User: The target is a phage head-tail joining protein from Eubacteriales.

Target sequence: MRYDVPISFVKETDKHYDPVAGEWICGEPIRTKKYANVTHMGAERQQAVFGDVKANRLVVRLQRAYKGAYDFIEIDGKTYHADTERLPSDMQSLVVMQNG

Starting minibinder: SIPLLFRIFSKYLDQTQERYPLALTKKEKRRIKRVMRKAKTKEELVAIILREIDSMIEKYKGKPNYAVMVRELESFREAFLAVAAQ

Folding the sequences together gives this model.
């Protein structure tokens, strides 16, 4: 198993809505870069675990569990949210789905 | 003013429908705007808007896939009330 895909755990800071301008205003997000193994989740496994199959459902595997706070994950310019966490503390496997 | 508050939430609904189309469909957005048009006072419009925001928060809180959307709804709620109080 190769941990060669760069990913970022992103924590948004100072996010608030400006209702007059009609836009979100954010501070600099906190990004924590890690290297992971990233694969597509197989259709049979998706059906068994989630009861459906979605495009862009990925399995992200880390050598050590990420313990920091985060709001979403960035992979290759795309944003993802974690659906499940299912590995012991010395290995982290996340099932993530593209936001949107 | 009624026109200002209507415009603020209408734009927020458009943005939310675009970003979260499964949580806020075009049909649901149209329903909400139709109810908003029935308001005759500022207080009625504010009550309608807060009811719709709180309904979405309650429906989606506790769903991990929508945790960011729920925090955004809570933040918008606070900003909206600050403008409505002016």
């Amino acid at each position: 198993m190769r941990y060669d895909v760069p990913i970022s755990f992103v924590k948004e800071t100072d996010k608030h809505y400006d209702p007059v301008a009609g836009e979100w205003i954010c501070g600099e997000p906190i990004r924590t870069k890690k290297y992971a193994n990233v694969t597509h989740m197989g259709a049979e496994r998706q059906q068994a675990v989630f009861g459906d199959v979605k495009a862009n459902r990925l399995v992200v595997r880390l050598q050590r569990a990420y313990k920091g706070a985060y709001d979403f994950i960035e992979i290759d310019g795309k944003t993802y949210h974690a659906d499940t966490e299912r590995l012991p503390s010395d290995m982290q496997s996340l099932v993530v789905m593209q936001n949107g | 003013s009624i026109p200002l508050l209507f415009r603020i939430f209408s734009k927020y609904l458009d943005q939310t429908q675009e970003r979260y189309p499964l949580a806020l469909t075009k049909k649901e957005k149209r329903r909400i705007k139709r109810v908003m048009r029935k308001a005759k006072t500022k207080e009625e419009l504010v009550a309608i808007i807060l009811r719709e925001i709180d309904s979405m928060i309650e429906k989606y809180k506790g769903k991990p896939n929508y945790a960011v959307m729920v925090r955004e709804l809570e933040s918008f709620r606070e900003a909206f009330l600050a403008v409505a109080a002016q």

Expert: Every structure and every effect on binding here comes from computational prediction, not from measurement.

User: What does N65Y do to the starting design?

Expert: It is predicted to boost binding. Asn65, in a binder loop, hydrogen bonds to the target's Asp83. Tyr65 instead lies against the target's His81, Asp83 and Met97 and hydrogen bonds to the Met97 backbone. The binder shifts, bringing its Val68 against His81 too. Tyrosine probably suits this patch by offering both a broad ring and a polar tip. This candidate becomes the reference, on which further substitutions are made.

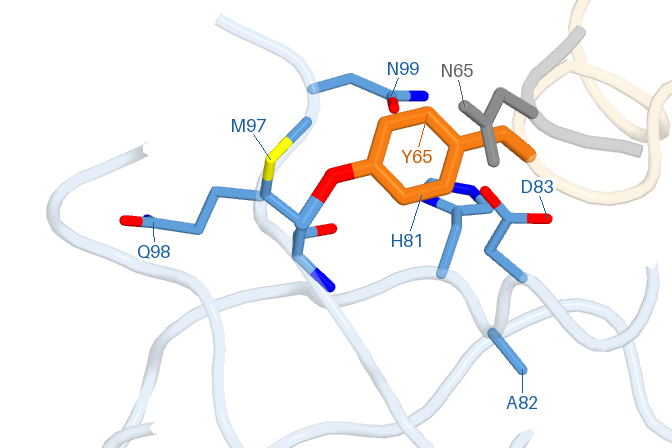
N65Y, with the old side chain gray, the new one orange, and target residues including His81, Asp83 and Met97 blue. Here and below, any dashes link polar atoms that lie close in one sampled model; only those that persist from model to model count as bonds in the text.

User: How does Y12Q+P21T compare with that reference?

Expert: It is expected to be a much weaker binder. In the reference, the binder's Tyr12 in helix 1 rests on the target's Tyr17, while its loop residue Pro21 only grazes the target's Gly100. The candidate has no reliable placement, so its new contacts are unknown. Losing the aromatic pairing is the likelier cause, though the substitutions are not separated.

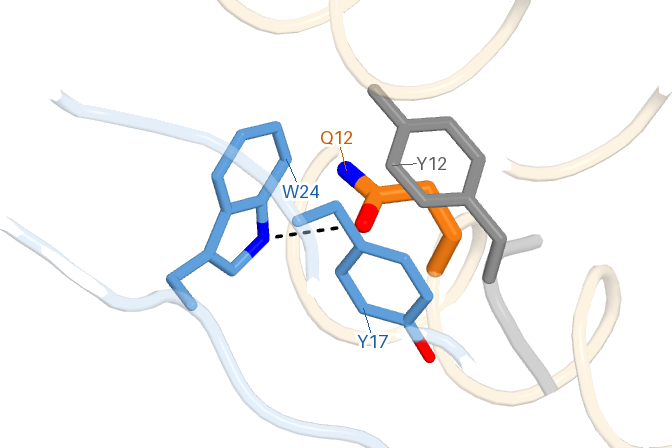
Y12Q beside the target's Tyr17 and Trp24.

User: What about Y12L+V68I?

Expert: The modelled interaction gets far weaker. Leucine keeps binder position 12 hydrophobic but removes the ring that meets the target's Tyr17. Isoleucine enlarges Val68 of binder helix 4, which sits against the target's Asp71 and His81. No dependable complex emerges, and either change of shape could be responsible.

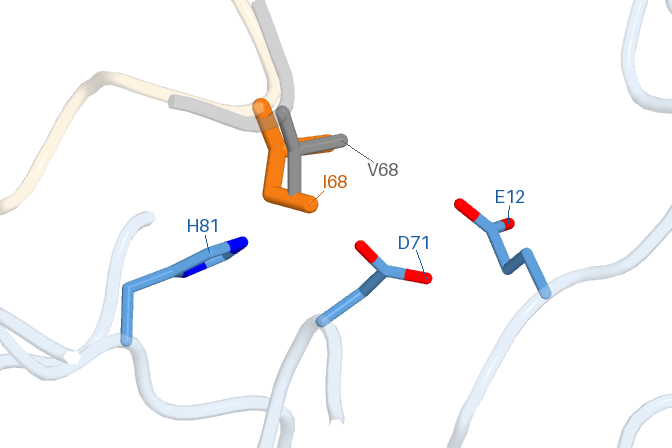
V68I with the target's Glu12, Asp71 and His81.

User: And Y65K+V68Q?

Expert: This pair is computed to be strongly unfavorable. The binder's Tyr65 and Val68 both touch the target's His81, and both become flexible polar residues. The binder's position is then uncertain, plausibly because the packing around that histidine is gone.

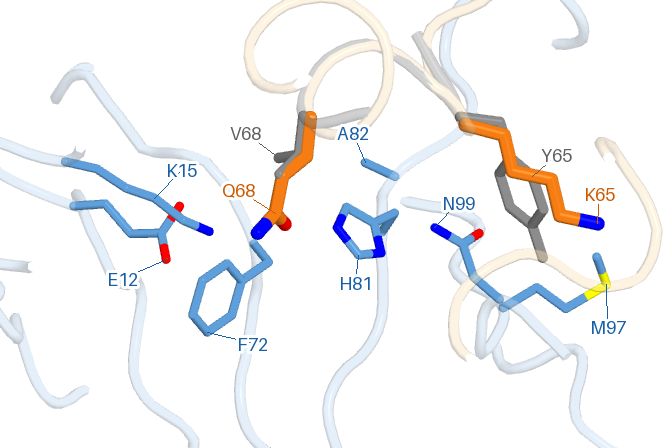
Y65K+V68Q laid onto the reference pose, near the target's His81, Met97 and Asn99.

User: What happens with Q15M+A79Y?

Expert: It is predicted to diminish binding sharply. Gln15 in binder helix 1 hydrogen bonds to the target's Tyr17 and the backbone of its Gly22, bonds that methionine cannot reproduce. Ala79 in binder helix 4 touches the target's Pro19, where tyrosine would need much more room. Without a trustworthy pose, this candidate alone cannot distinguish the two effects.

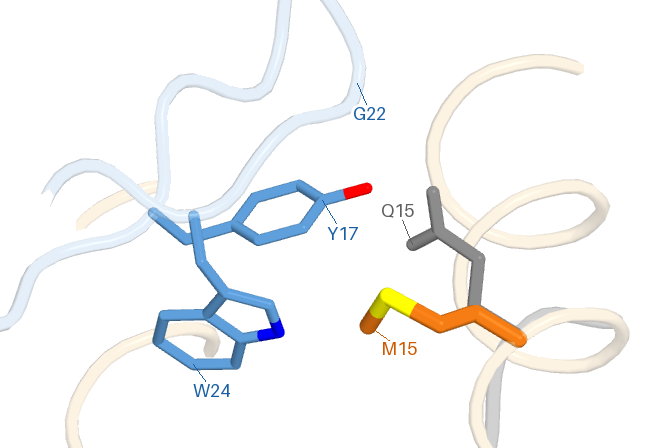
Q15M superimposed on the reference pose, with the target's Tyr17, Gly22 and Trp24.

User: How does V68N+A79V fare?

Expert: The modelled interaction gets weaker. The binder's Asn68 touches and hydrogen bonds to the target's His81, but lacks valine's contact with Asp71. Its Val79 still meets the target's Pro19, and its Tyr12 gains contact with the target's Trp24. These contacts do not readily explain the decline, and they show that a new hydrogen bond guarantees nothing.

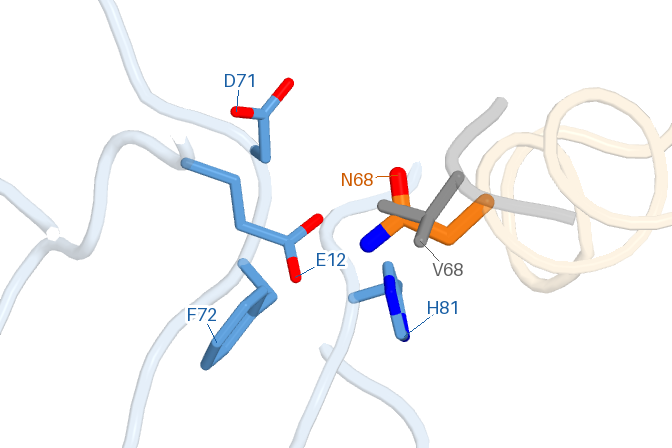
V68N among the target's Glu12, Asp71, Phe72 and His81.

User: What is the prediction for Y20H+F76W?

Expert: It is predicted to be very harmful. The binder's loop residue Tyr20 leans on the target's Asn99, and its Phe76 in helix 4 leans on the target's Tyr17. Both positions stay aromatic, yet no convincing bound arrangement results. Ring size or polarity may matter at one or both.

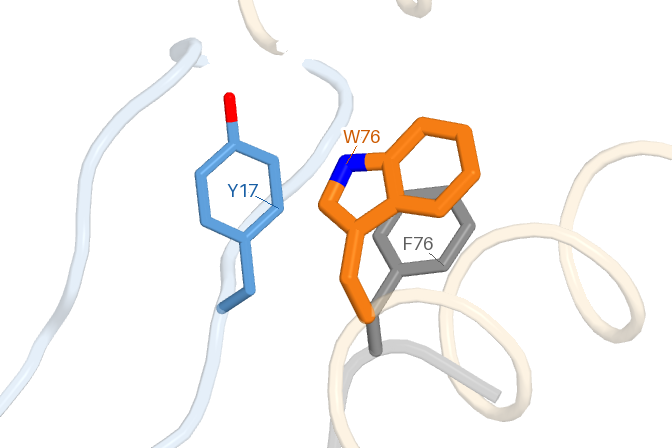
F76W next to the target's Tyr17.

User: And for R71F+A79L?

Expert: A far weaker binder is expected. Phenylalanine cannot form the salt bridge that Arg71 in binder helix 4 makes with the target's Asp71, although it would remove a like charge near the target's Lys11. Leucine adds bulk facing the target's Pro19. The docking is unresolved, so the lost charge pair and the added bulk both remain suspects.

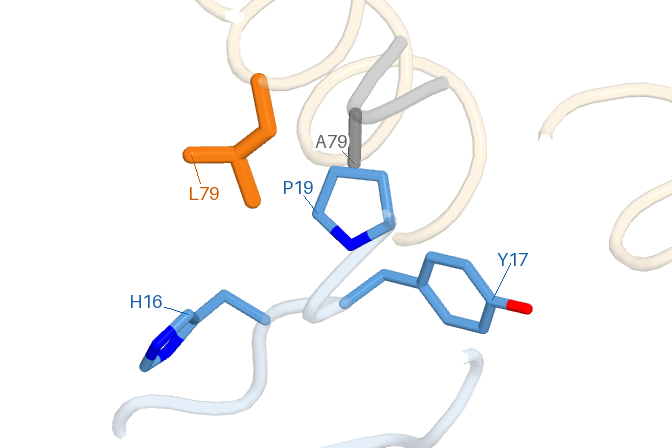
A79L with the target's His16, Tyr17 and Pro19.

User: What does Q15M+P21V do?

Expert: It is predicted to be harmless, with no real gain, so the reference stays. The binder's Met15 trades glutamine's hydrogen bonds for packing against the target's Tyr17, and its Val21 meets the target's Gly100 more fully than proline does. Those hydrogen bonds therefore look replaceable. This points toward A79Y as the problem in Q15M+A79Y, unless Val21 is compensating here.

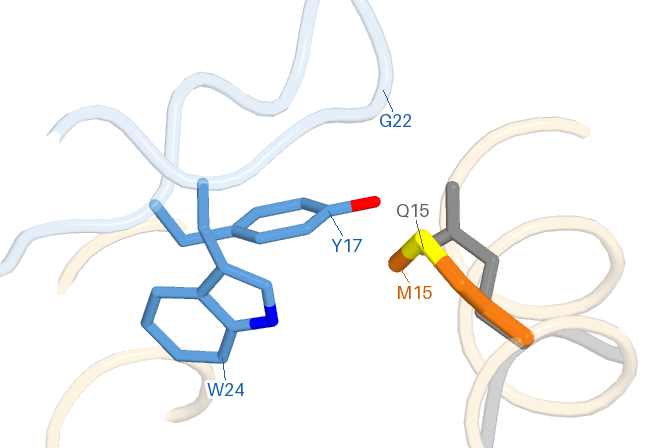
Q15M beside the target's Tyr17, Gly22 and Trp24.

User: How about K11V+Y65E?

Expert: This candidate is computed to be unfavorable. Lys11 in binder helix 1 hydrogen bonds to the backbone of the target's Ala21 and lies against Gly22, whereas valine only brushes Tyr17 and Gly22. The binder's Glu65 keeps no steady contact in place of those tyrosine makes. The pose shifts and the binder's Val68 leaves the target's His81, so losses at both sites probably contribute.

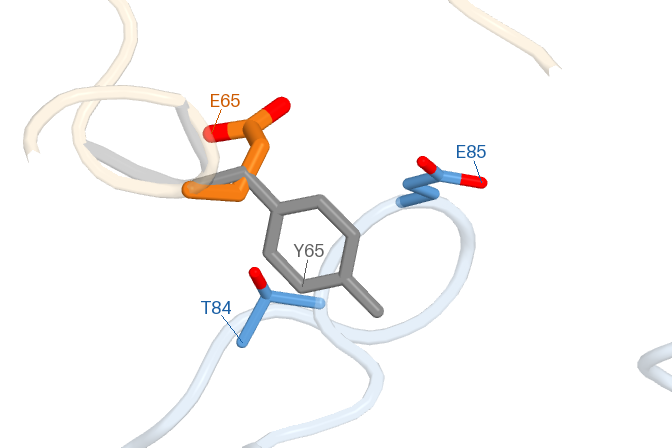
Y65E near the target's Thr84 and Glu85, with the old binder laid onto the new pose.

User: What does V68D do by itself?

Expert: It is predicted to diminish binding greatly, and here the effect belongs to one substitution. The binder's Val68 nestles against the target's Asp71 and His81, while the aspartate version has no credible pose. A carboxylate there would probably be costly to shield from water and be repelled by Asp71.

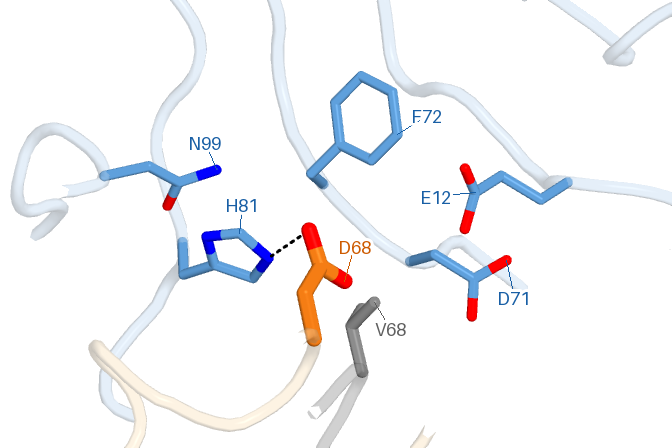
V68D amid target residues including Glu12, Asp71 and His81.

User: And G62A+V68E?

Expert: The modelled interaction becomes much weaker. The binder's loop residue Gly62 only skims the target's Glu85, though alanine could restrict the loop's shape. Glutamate puts an acid at binder position 68, near the target's Asp71. The complex is again poorly defined, and the resemblance to V68D makes that acid the likelier cause.

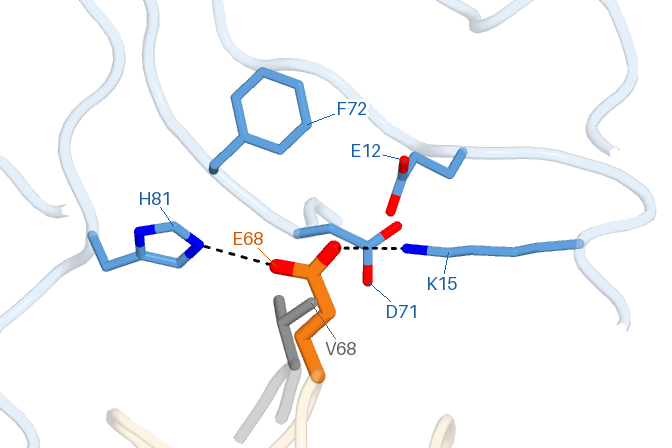
V68E with target residues including Lys15, Asp71 and His81.

User: What comes of Y65W+E72M?

Expert: It is computed to be highly unfavorable. Glu72 in binder helix 4 forms a salt bridge with the target's Lys15 and rests against Lys15 and Trp24, and methionine removes its charge. Tryptophan at binder position 65 is larger than tyrosine and lacks its hydroxyl. Either might disrupt the fit, but there is no reliable structure to show which.

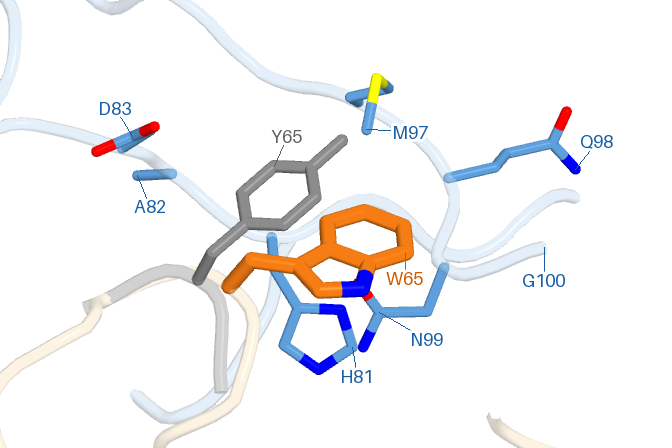
Y65W overlaid on the reference pose, near the target's His81, Asp83 and Met97.

User: How does I8N+E72K do?

Expert: This is expected to be a much weaker binder. Asparagine replaces the hydrophobic Ile8 of binder helix 1, which covers the target's Pro19. Lysine at binder position 72 would turn attraction to the target's Lys15 into repulsion. Both are plausible reasons why the candidate finds no clear placement.

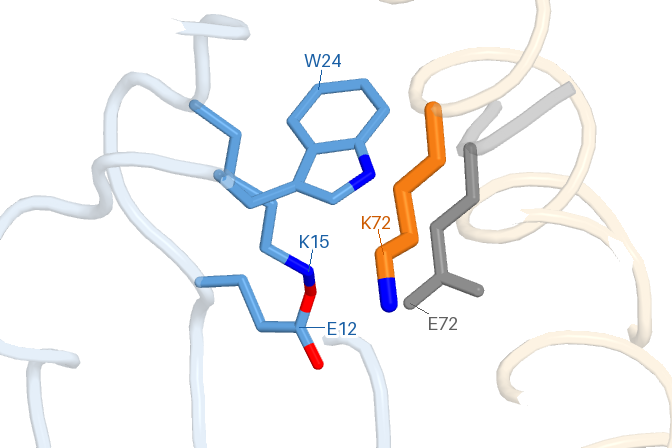
E72K beside the target's Glu12, Lys15 and Trp24.

User: What about Y20W+A79E?

Expert: The modelled interaction gets stronger. The binder's Trp20 keeps tyrosine's contact with the target's Asn99 and also reaches His81. Its Glu79 keeps alanine's contact with the target's Pro19 and adds Tyr17, so a longer side chain can fit there. Either added contact could account for the gain, and both substitutions enter the new reference.

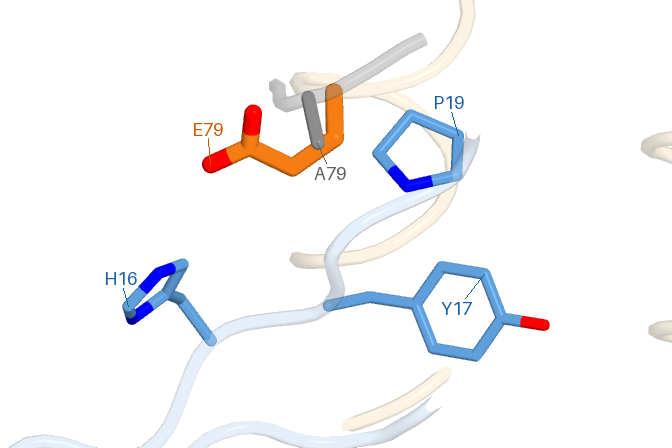
A79E with the target's His16, Tyr17 and Pro19.

User: From there, what does Y12F+E79A do?

Expert: It is predicted to be helpful. The binder's Phe12 rests on the target's Tyr17 as tyrosine does, suggesting that the hydroxyl is dispensable. Restoring the binder's Ala79 keeps the target's Pro19 contact but gives up Tyr17, and the binder's Pro64 loses touch with the target's Glu85. The contacts do not explain the gain, though it hints that Trp20 mattered more than Glu79 in the previous candidate. The reference now carries Phe12, Trp20 and Tyr65, with alanine back at 79.

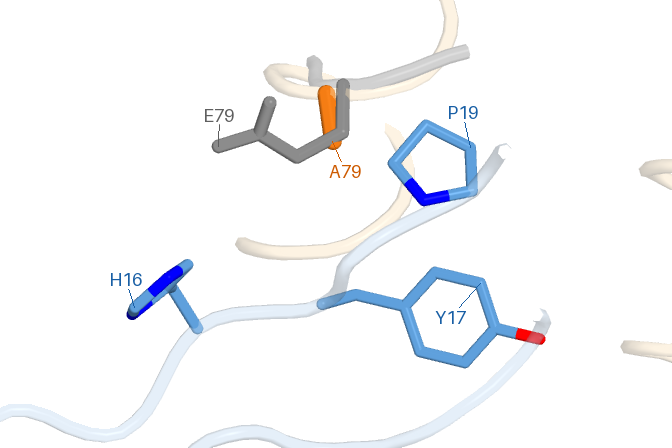
E79A facing the target's His16, Tyr17 and Pro19.

User: And L22Q+E72D?

Expert: This pair is computed to be favorable. Binder loop position 22 only grazes the target's Lys54 and Met97, as either leucine or glutamine. The binder's Asp72 retains the salt bridge to the target's Lys15 and the contact with Trp24, though it lies near the like-charged Glu12. The binder's Arg71 gains a salt bridge to that Glu12 while nearing Lys15, and its Arg19 gains a backbone hydrogen bond with the target's Asn99. A rearranged charge network may be the benefit, but neither substitution is isolated. Both join the reference.

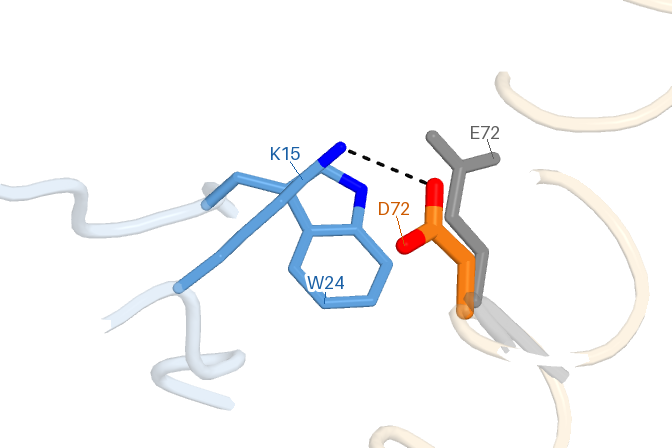
E72D next to the target's Lys15 and Trp24.

User: How does V68I+D72L compare?

Expert: It is predicted to be severely harmful. Leucine at binder position 72 cannot form the salt bridge to the target's Lys15, and isoleucine at 68 may crowd the target's Asp71 and His81. No well-defined complex is available to check either idea.

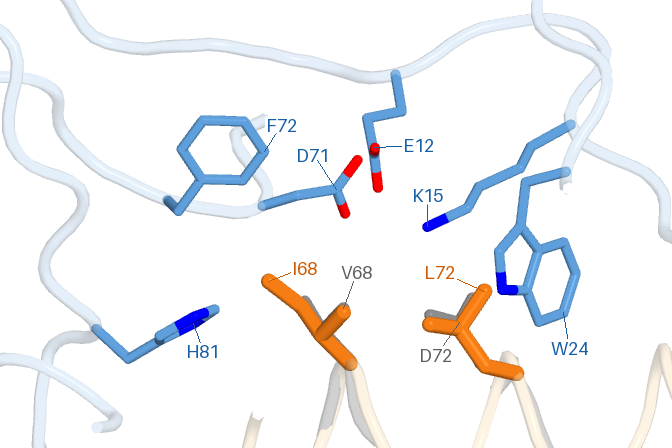
V68I+D72L laid onto the reference pose, with the target's Lys15, Trp24, Asp71 and His81.

User: What happens with F12V+D72S?

Expert: The modelled interaction gets far weaker. The binder loses both the ring that meets the target's Tyr17 and the acid that pairs with the target's Lys15, and its placement becomes uncertain. Either loss could suffice, since earlier candidates lacking one or the other fare similarly.

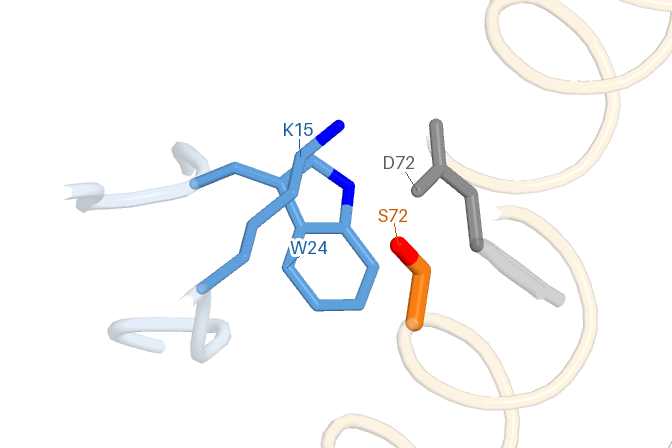
D72S beside the target's Lys15 and Trp24.

User: Which design comes out best overall?

Expert: The reference carrying Y12F+Y20W+L22Q+N65Y+E72D. It is expected to be a much stronger binder than the starting design, and its interface is predicted with confidence.

Final sequence: SIPLLFRIFSKFLDQTQERWPQALTKKEKRRIKRVMRKAKTKEELVAIILREIDSMIEKYKGKPYYAVMVRDLESFREAFLAVAAQ

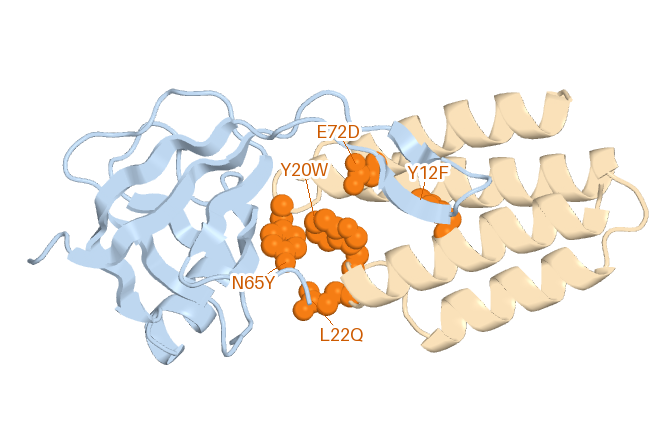
The whole final complex, with the target pale blue, the binder pale orange and the side chains that differ from the start as orange spheres.

User: What does this target want from a binder?

Expert: The predictions favor packing around the target's His81, Met97 and Asn99. Tyrosine at binder position 65 has the clearest support, combining ring contacts with hydrogen bonds to the target's backbone. Beside it they favor tryptophan at 20 and a compact, nonpolar valine at 68.

At the target's Tyr17, they favor phenylalanine or tyrosine at binder position 12, along with Phe76, while the binder's Ile8, Ala79 and Val83 cover the target's Pro19. They also favor complementary charges: an acid at binder position 72 for the target's Lys15, and the binder's Arg71 for the target's Glu12 and Asp71.

The firmest thing to avoid is an acid at binder position 68. The predictions also disfavor other replacements of Val68 or Tyr65, losing the ring at 12 or the acid at 72, and larger hydrophobic residues at 79, although those lessons rest on paired substitutions and are less certain.